The target was an archaeal DUF2098 family protein, possibly represented here by a single domain. Its binding site combined a helical stretch, where leucines and other nonpolar residues lay among glutamates, with strands and loops that carried aromatic and acidic side chains.

Target sequence: MKVGDYAKYKNTGTIGKILDIKVEDDVTWALLDTYNLYYDITALEEAEPGEYRVVADKEKGLEEQLEELEKMKQTLEEVEKAISRITPSGT

Starting minibinder, 63 residues: PPLRPEARRLIRQIGALLARLFRYFGMPEMERQARRIAQGPPSPSAALRFFEEAIEELKRRLQ

Structure prediction before any mutation:
Amino acid sequence: MKVGDYAKYKNTGTIGKILDIKVEDDVTWALLDTYNLYYDITALEEAEPGEYRVVADKEKGLEEQLEELEKMKQTLEEVEKAISRITPSGT
Amino acid sequence: PPLRPEARRLIRQIGALLARLFRYFGMPEMERQARRIAQGPPSPSAALRFFEEAIEELKRRLQ
């Protein structure tokens, strides 16, 4: 796997062209052009150039993921508030 | 006793998703911190503070 190859990130299905490869802390990182992010090469597999186009639409879910994060954070805030109100005073 | 199960589960889920997003944006410092919080956060308040800052940072990157 080298610069110019197409690779697929197994965890999200992101497919990109490798722009750079570097080693840091005994980890080999590959930069994919899709989001300009470094990925651990052990989590990458070879991809066909045709797959490169098919997967691009799935990455539009980042805004959805941010909305879900905000919703979960608000739920956690409610749970935290409930804990504070229940302050154990009987002991 | 430890955190309530729903709070622990939420912190774990939020931290894991944040770690994935920070990896997407090439932010290994933030990714590591999100993973630490997901694995064993010290308190809901500390986790919420980090989550607020992390979400704001990701919003800047999406614009």

Every structure and binding effect described here was predicted by computation, not measured. Each mutant was built on the working design, the best one so far, and compared with it. The starting design filled that role first, although it could not be placed reliably on the target.

## Mutant 1: I55V

I55V, in binder helix 3, left computed binding about the same. Valine kept the branched, nonpolar character of isoleucine with one carbon fewer. Neither version had a dependable pose, and the replacement was not kept.

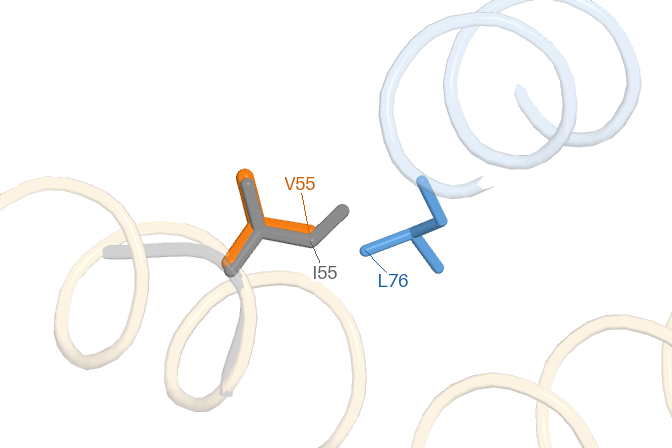
I55V near target L76, with the old binder laid onto the new pose, the old side chain in gray, the new one in orange and the target in blue. These views use one predicted model apiece and draw its polar contacts as dashes; some don't hold up in repeat predictions, and the text doesn't count them.

## Mutant 2: I14W+L17T+G26Y

I14W+L17T+G26Y scored below the working design and was dropped. Binder helix 1 gained a bulky ring and a small polar residue, while a loop lost a flexible glycine. Any of these could have disturbed the fold, but there was no reliable interface to explain the decline.

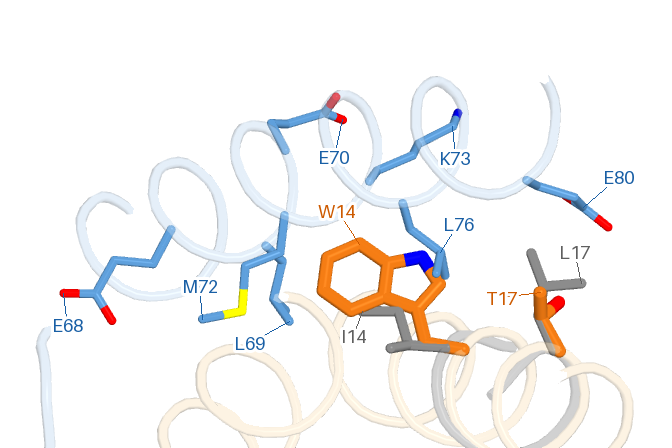
I14W and L17T near target L69, M72, K73 and L76, with the old binder overlaid on the new pose.

## Mutant 3: S45K

With S45K, the rank was essentially unchanged. Exchanging a small hydroxyl side chain for a long, positive one in binder helix 3 left the pose unresolved, so serine stayed.

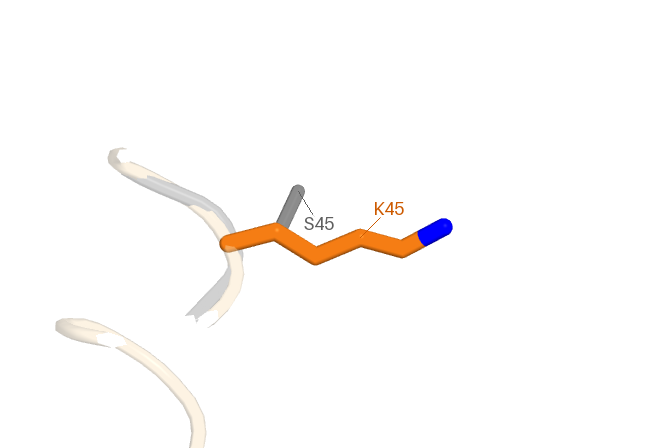
S45K, with the old binder overlaid on the new pose and no target residue close enough to draw.

## Mutant 4: A7M+I14T+R23G+L58I

A7M+I14T+R23G+L58I scored about level with the working design. Three replacements altered size, polarity and charge along binder helix 1, and the fourth reshaped a nonpolar side chain in helix 3. No clear binding mode emerged, and none was retained.

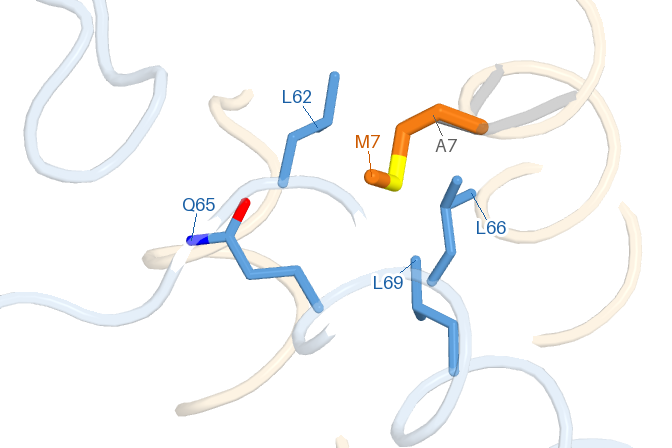
A7M near target L62, Q65, L66 and L69, with the binders superimposed.

## Mutant 5: R23W+Y24M

Computed binding hardly moved with R23W+Y24M. The pair removed a positive charge and made the end of binder helix 1 more hydrophobic, but placement stayed uncertain and both were set aside.

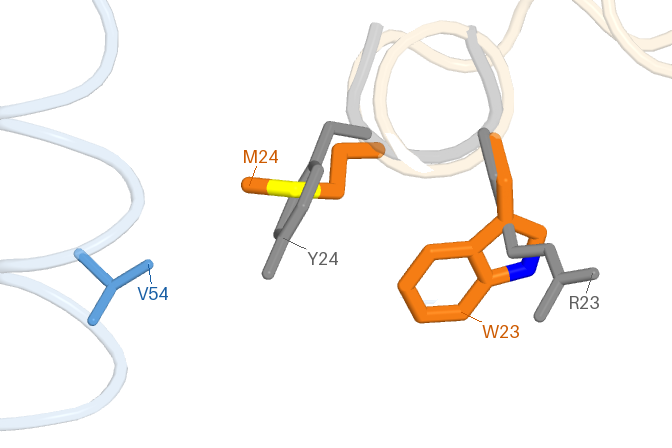
R23W and Y24M near target V54, with the binders superimposed.

## Mutant 6: I14Y+G26I

I14Y+G26I ranked worse and was discarded. Like mutant 2, it combined an aromatic residue at binder position 14 with loss of the loop glycine. The ring may have fitted poorly, or the loop may have needed glycine's backbone freedom. No trustworthy pose was available to distinguish these explanations.

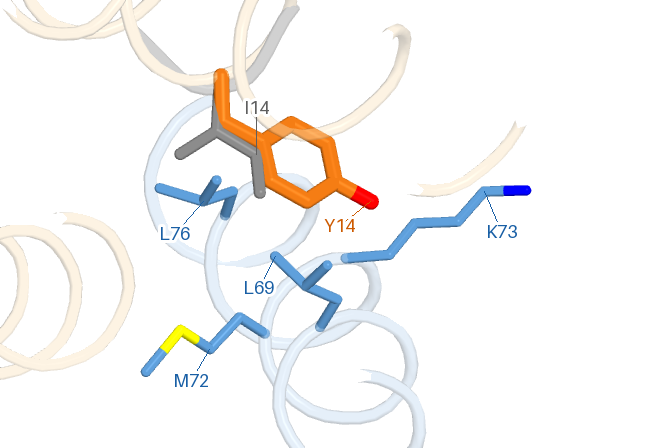
I14Y near target L69, M72, K73 and L76, with the binders superimposed.

## Mutant 7: A7M+Y24D

A7M+Y24D made no appreciable difference to computed binding. Binder helix 1 received a longer nonpolar side chain near its start and a carboxylate near its end. The pose remained undefined, and neither was kept.

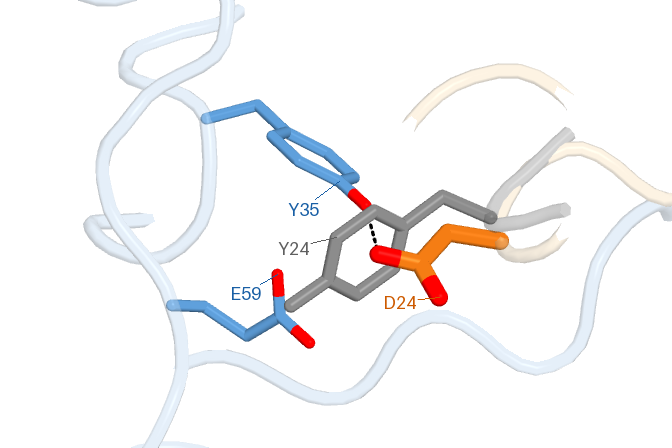
Y24D near target Y35 and E59, with the binders superimposed.

## Mutant 8: Y24H

Y24H alone ranked about the same as the working design and was not adopted. Histidine supplied a smaller, more polar ring in binder helix 1 without settling the binder on the target.

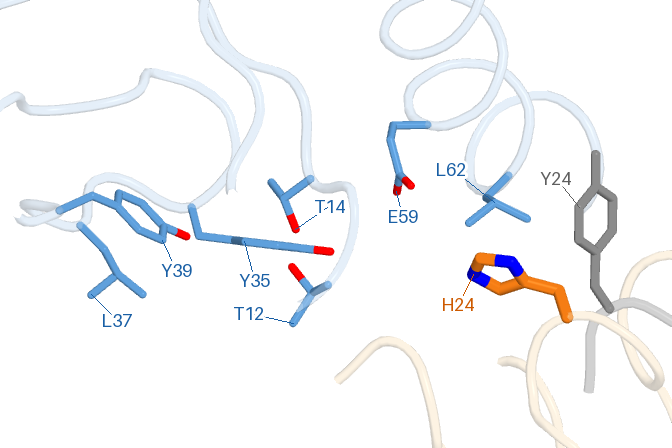
Y24H with target T12, T14, Y35, L37 and Y39.

## Mutant 9: L17F+Y24H+K59R

Computed binding went down with L17F+Y24H+K59R, and the set was dropped. Because Y24H had been neutral alone, the cost probably came from the larger residue at position 17 in binder helix 1, the arginine in helix 3, or the combination. No contacts could be assigned with confidence.

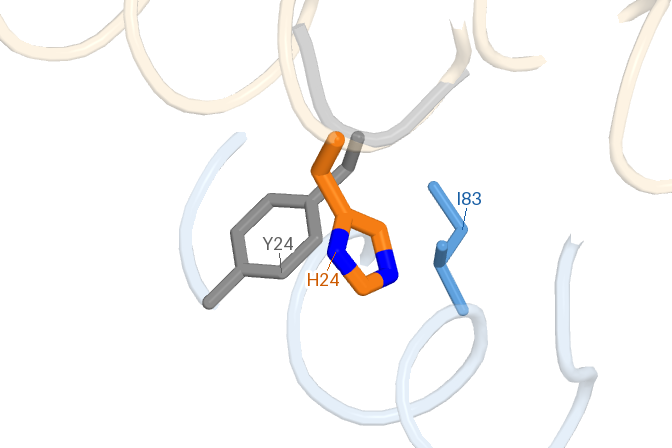
Y24H near target I83, with the binders superimposed.

## Mutant 10: Q13E+Y24R

Q13E+Y24R scored on a par with the working design. Adding a negative and a positive charge to binder helix 1 produced no well-defined interface, so neither was carried forward.

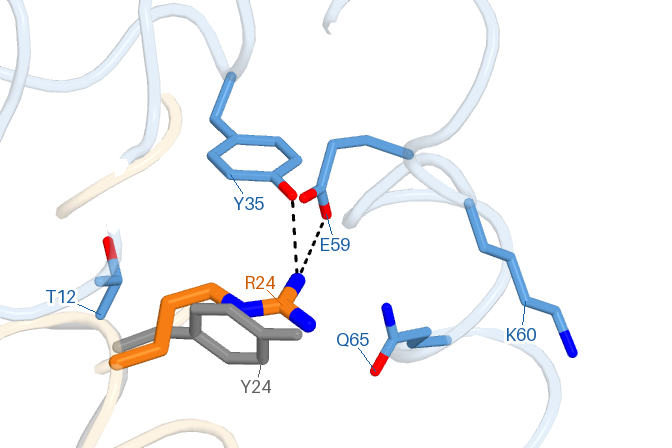
Y24R near target T12, Y35, E59, K60 and Q65, with the binders superimposed.

## Mutant 11: E6K+L17A+K59V+L62I

The rank held roughly steady with E6K+L17A+K59V+L62I. In binder helix 1, a charge was reversed and a leucine shortened, while helix 3 lost a charge and gained two beta-branched residues. The pose was still uncertain, and the working design stood.

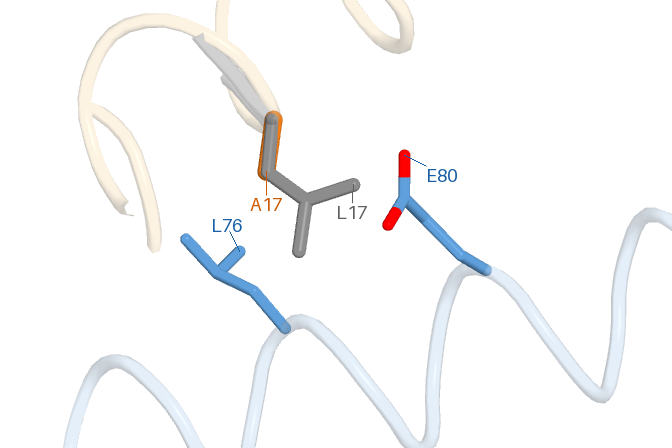
L17A near target L76 and E80, with the binders superimposed.

## Mutant 12: L62E

L62E had little effect on computed binding and was not kept. It put an acid in place of a leucine at the end of binder helix 3. Without a reliable pose, this tolerance said little about what the position would need within an interface.

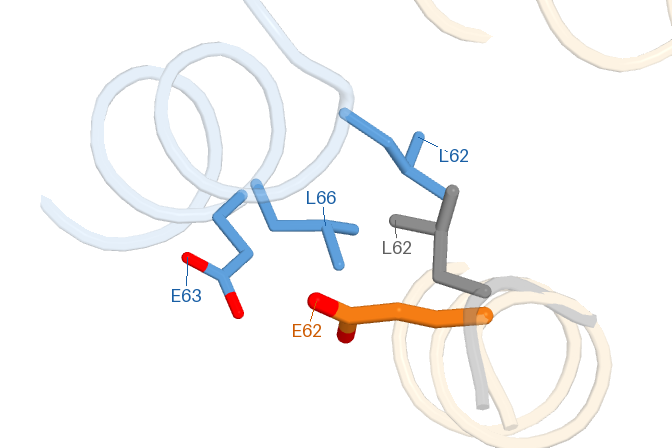
Binder L62E near target L62, E63 and L66, with the binders superimposed.

## Mutant 13: A16I

A16I scored above the working design and took its place. The alanine version had lacked a dependable pose, whereas I16, in binder helix 1, rested against target W29 on a strand. Isoleucine offers an aromatic ring much more nonpolar surface than alanine does, which plausibly helped anchor the helix. As the only replacement, it could be credited with the gain.

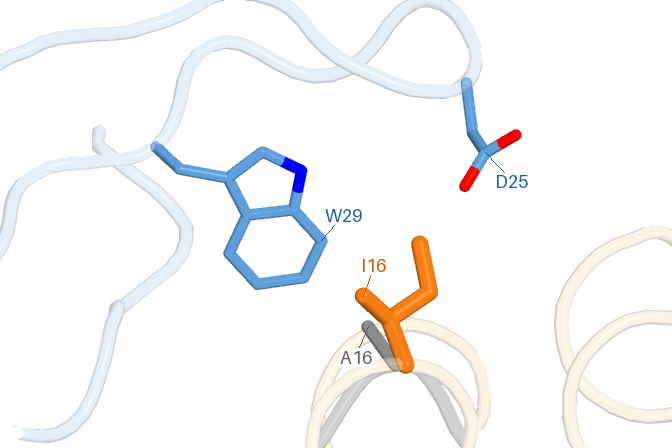
A16I near target D25 and W29, with the binders superimposed.

## Mutant 14: P5R+R20E+R23H+P44V

Computed binding went up with P5R+R20E+R23H+P44V, and all four joined A16I in the working design. In binder helix 1, R20 had formed a salt bridge with target E24 and touched Y38, but it also lay near the like charge of target K22. Binder E20 instead sat against target Y35 and N36 and hydrogen-bonded to their backbone, so the exchange may have relieved a repulsion.

Binder P5 had made no lasting contact, while R5 formed a salt bridge with target D25 in an acidic loop. In helix 3, P44 had touched target E80, and V44 reached the nonpolar target L76 as well. Neither R23 nor H23 engaged the target consistently.

The pose also shifted. Binder L3 met target A82 and I83, and binder R9 paired with target E24, while binder Q13 lost its contacts with target Y39, D40 and M72. The gain could not be traced to any one replacement.

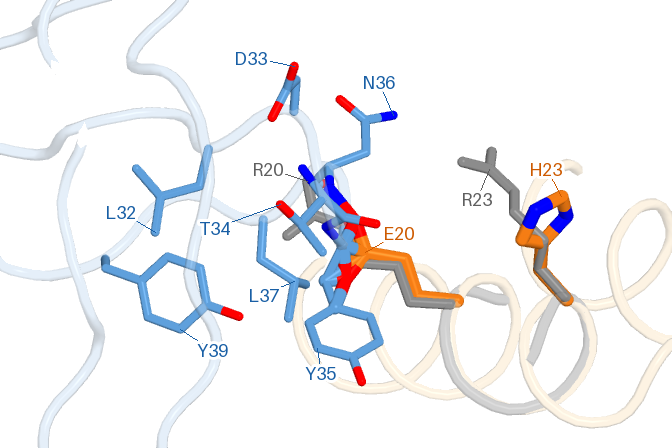
R20E and R23H near target Y35, N36, L37 and Y39, with the binders superimposed.

## Mutant 15: S45R+E52S

S45R+E52S ranked better, and both replacements were carried forward. In binder helix 3, S45 had hydrogen-bonded to target E80, whereas the longer, positive R45 lay against that glutamate and formed a salt bridge. Position 52 made the opposite trade, as the salt bridge from E52 to target K73 became a hydrogen bond from serine.

Elsewhere, binder R12 gained contact with target W29, and binder I16 with target Y9 and Y39. Binder E6 lost its packing against target V79, and binder R9 lost salt bridges to target E24 and D25. The new pairing with E80 was a plausible contributor, but it was not tested alone. The similar S45K had been neutral, perhaps because that earlier binder had no settled pose in which to use the charge.

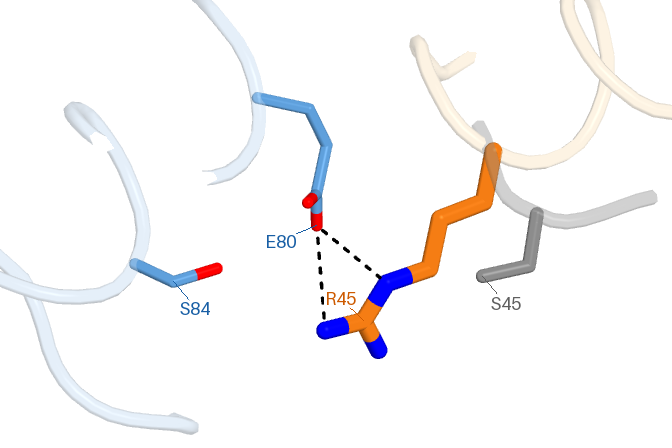
S45R with target E80 and S84.

## Mutant 16: E6R+I14Q+Y24H

E6R+I14Q+Y24H scored above the working design, and all three replacements in binder helix 1 were kept. E6 had only grazed target V79, whereas the longer R6 packed against it, and its positive charge may also have suited the acidic target. I14 had rested on target M72. Q14 preserved that contact and added hydrogen bonds to the backbone of target M72 and K73, which isoleucine's side chain could not make.

Binder Y24 had touched target V55, but H24 had no persistent partner. Since Y24H had also been neutral alone, the other two replacements seemed the likelier contributors, although that earlier comparison used a different background.

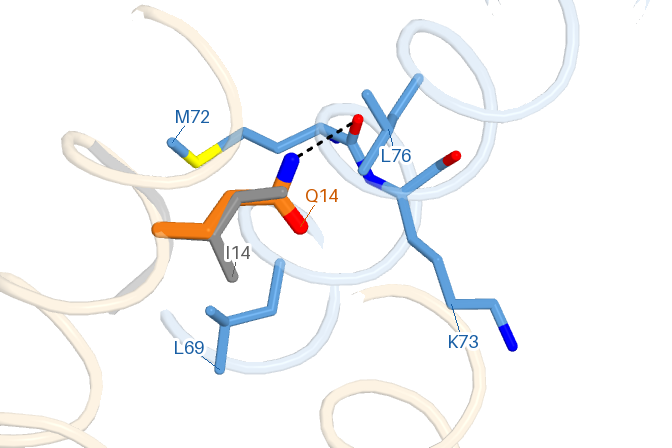
I14Q with target L69, M72, K73 and L76.

## The resulting design

Mutant 16 was the best design overall. It ranked far better than the start, had a confidently predicted interface, and carried P5R+E6R+I14Q+A16I+R20E+R23H+Y24H+P44V+S45R+E52S.

Final sequence: PPLRRRARRLIRQQGILLAELFHHFGMPEMERQARRIAQGPPSVRAALRFFSEAIEELKRRLQ

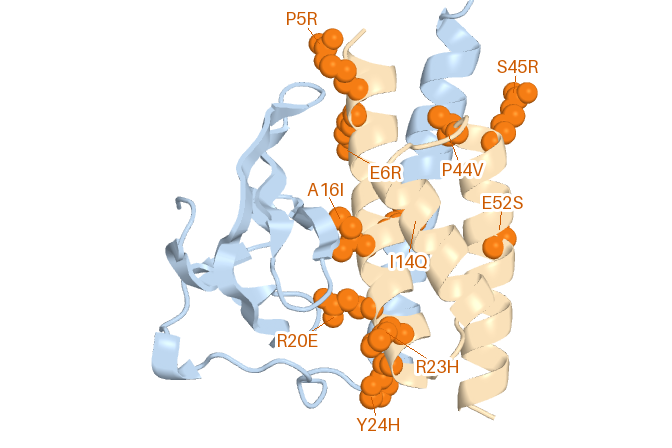
The whole final complex, with the target in pale blue, the binder in pale orange and side chains that differ from the start as orange spheres.

## What the predictions favored

The predictions favored a nonpolar face, formed mainly by binder helices 1 and 3, along the target's helical stretch. Binder L10, I11, V44, L48 and F51 gathered around target L76, and binder L17, L18 and I55 covered target L69. At one end, binder L58 and L62 met target L62 and L66, and at the other, binder L3 met target A82 and I83. Most of these residues were present from the start, so their importance was inferred from the modelled contacts.

Against the target's aromatic strands, the clearest preference was for the larger, nonpolar isoleucine over alanine at binder position 16. The best design also had a hydrogen-bond acceptor at position 20, where glutamate ultimately bonded to target T12, T14 and Y39, and neutral polar residues at 14 and 52 beside target K73. Positive side chains matched the target's acids: binder R5, R8, R12, R45 and K59 paired with target D26, D25, E24, E80 and E70, respectively.

The predictions argued against combining an aromatic residue at binder position 14 with a bulky replacement for G26, and against L17F+Y24H+K59R, although no single cause was isolated. A positive charge near target K22 was at most a tentative liability, since binder R12 sat there in the best design. Varying binder position 24 brought no evident benefit. Overall, the predictions favored nonpolar packing on both the strands and the helical stretch, bordered by hydrogen bonds and by positive residues facing the target's carboxylates.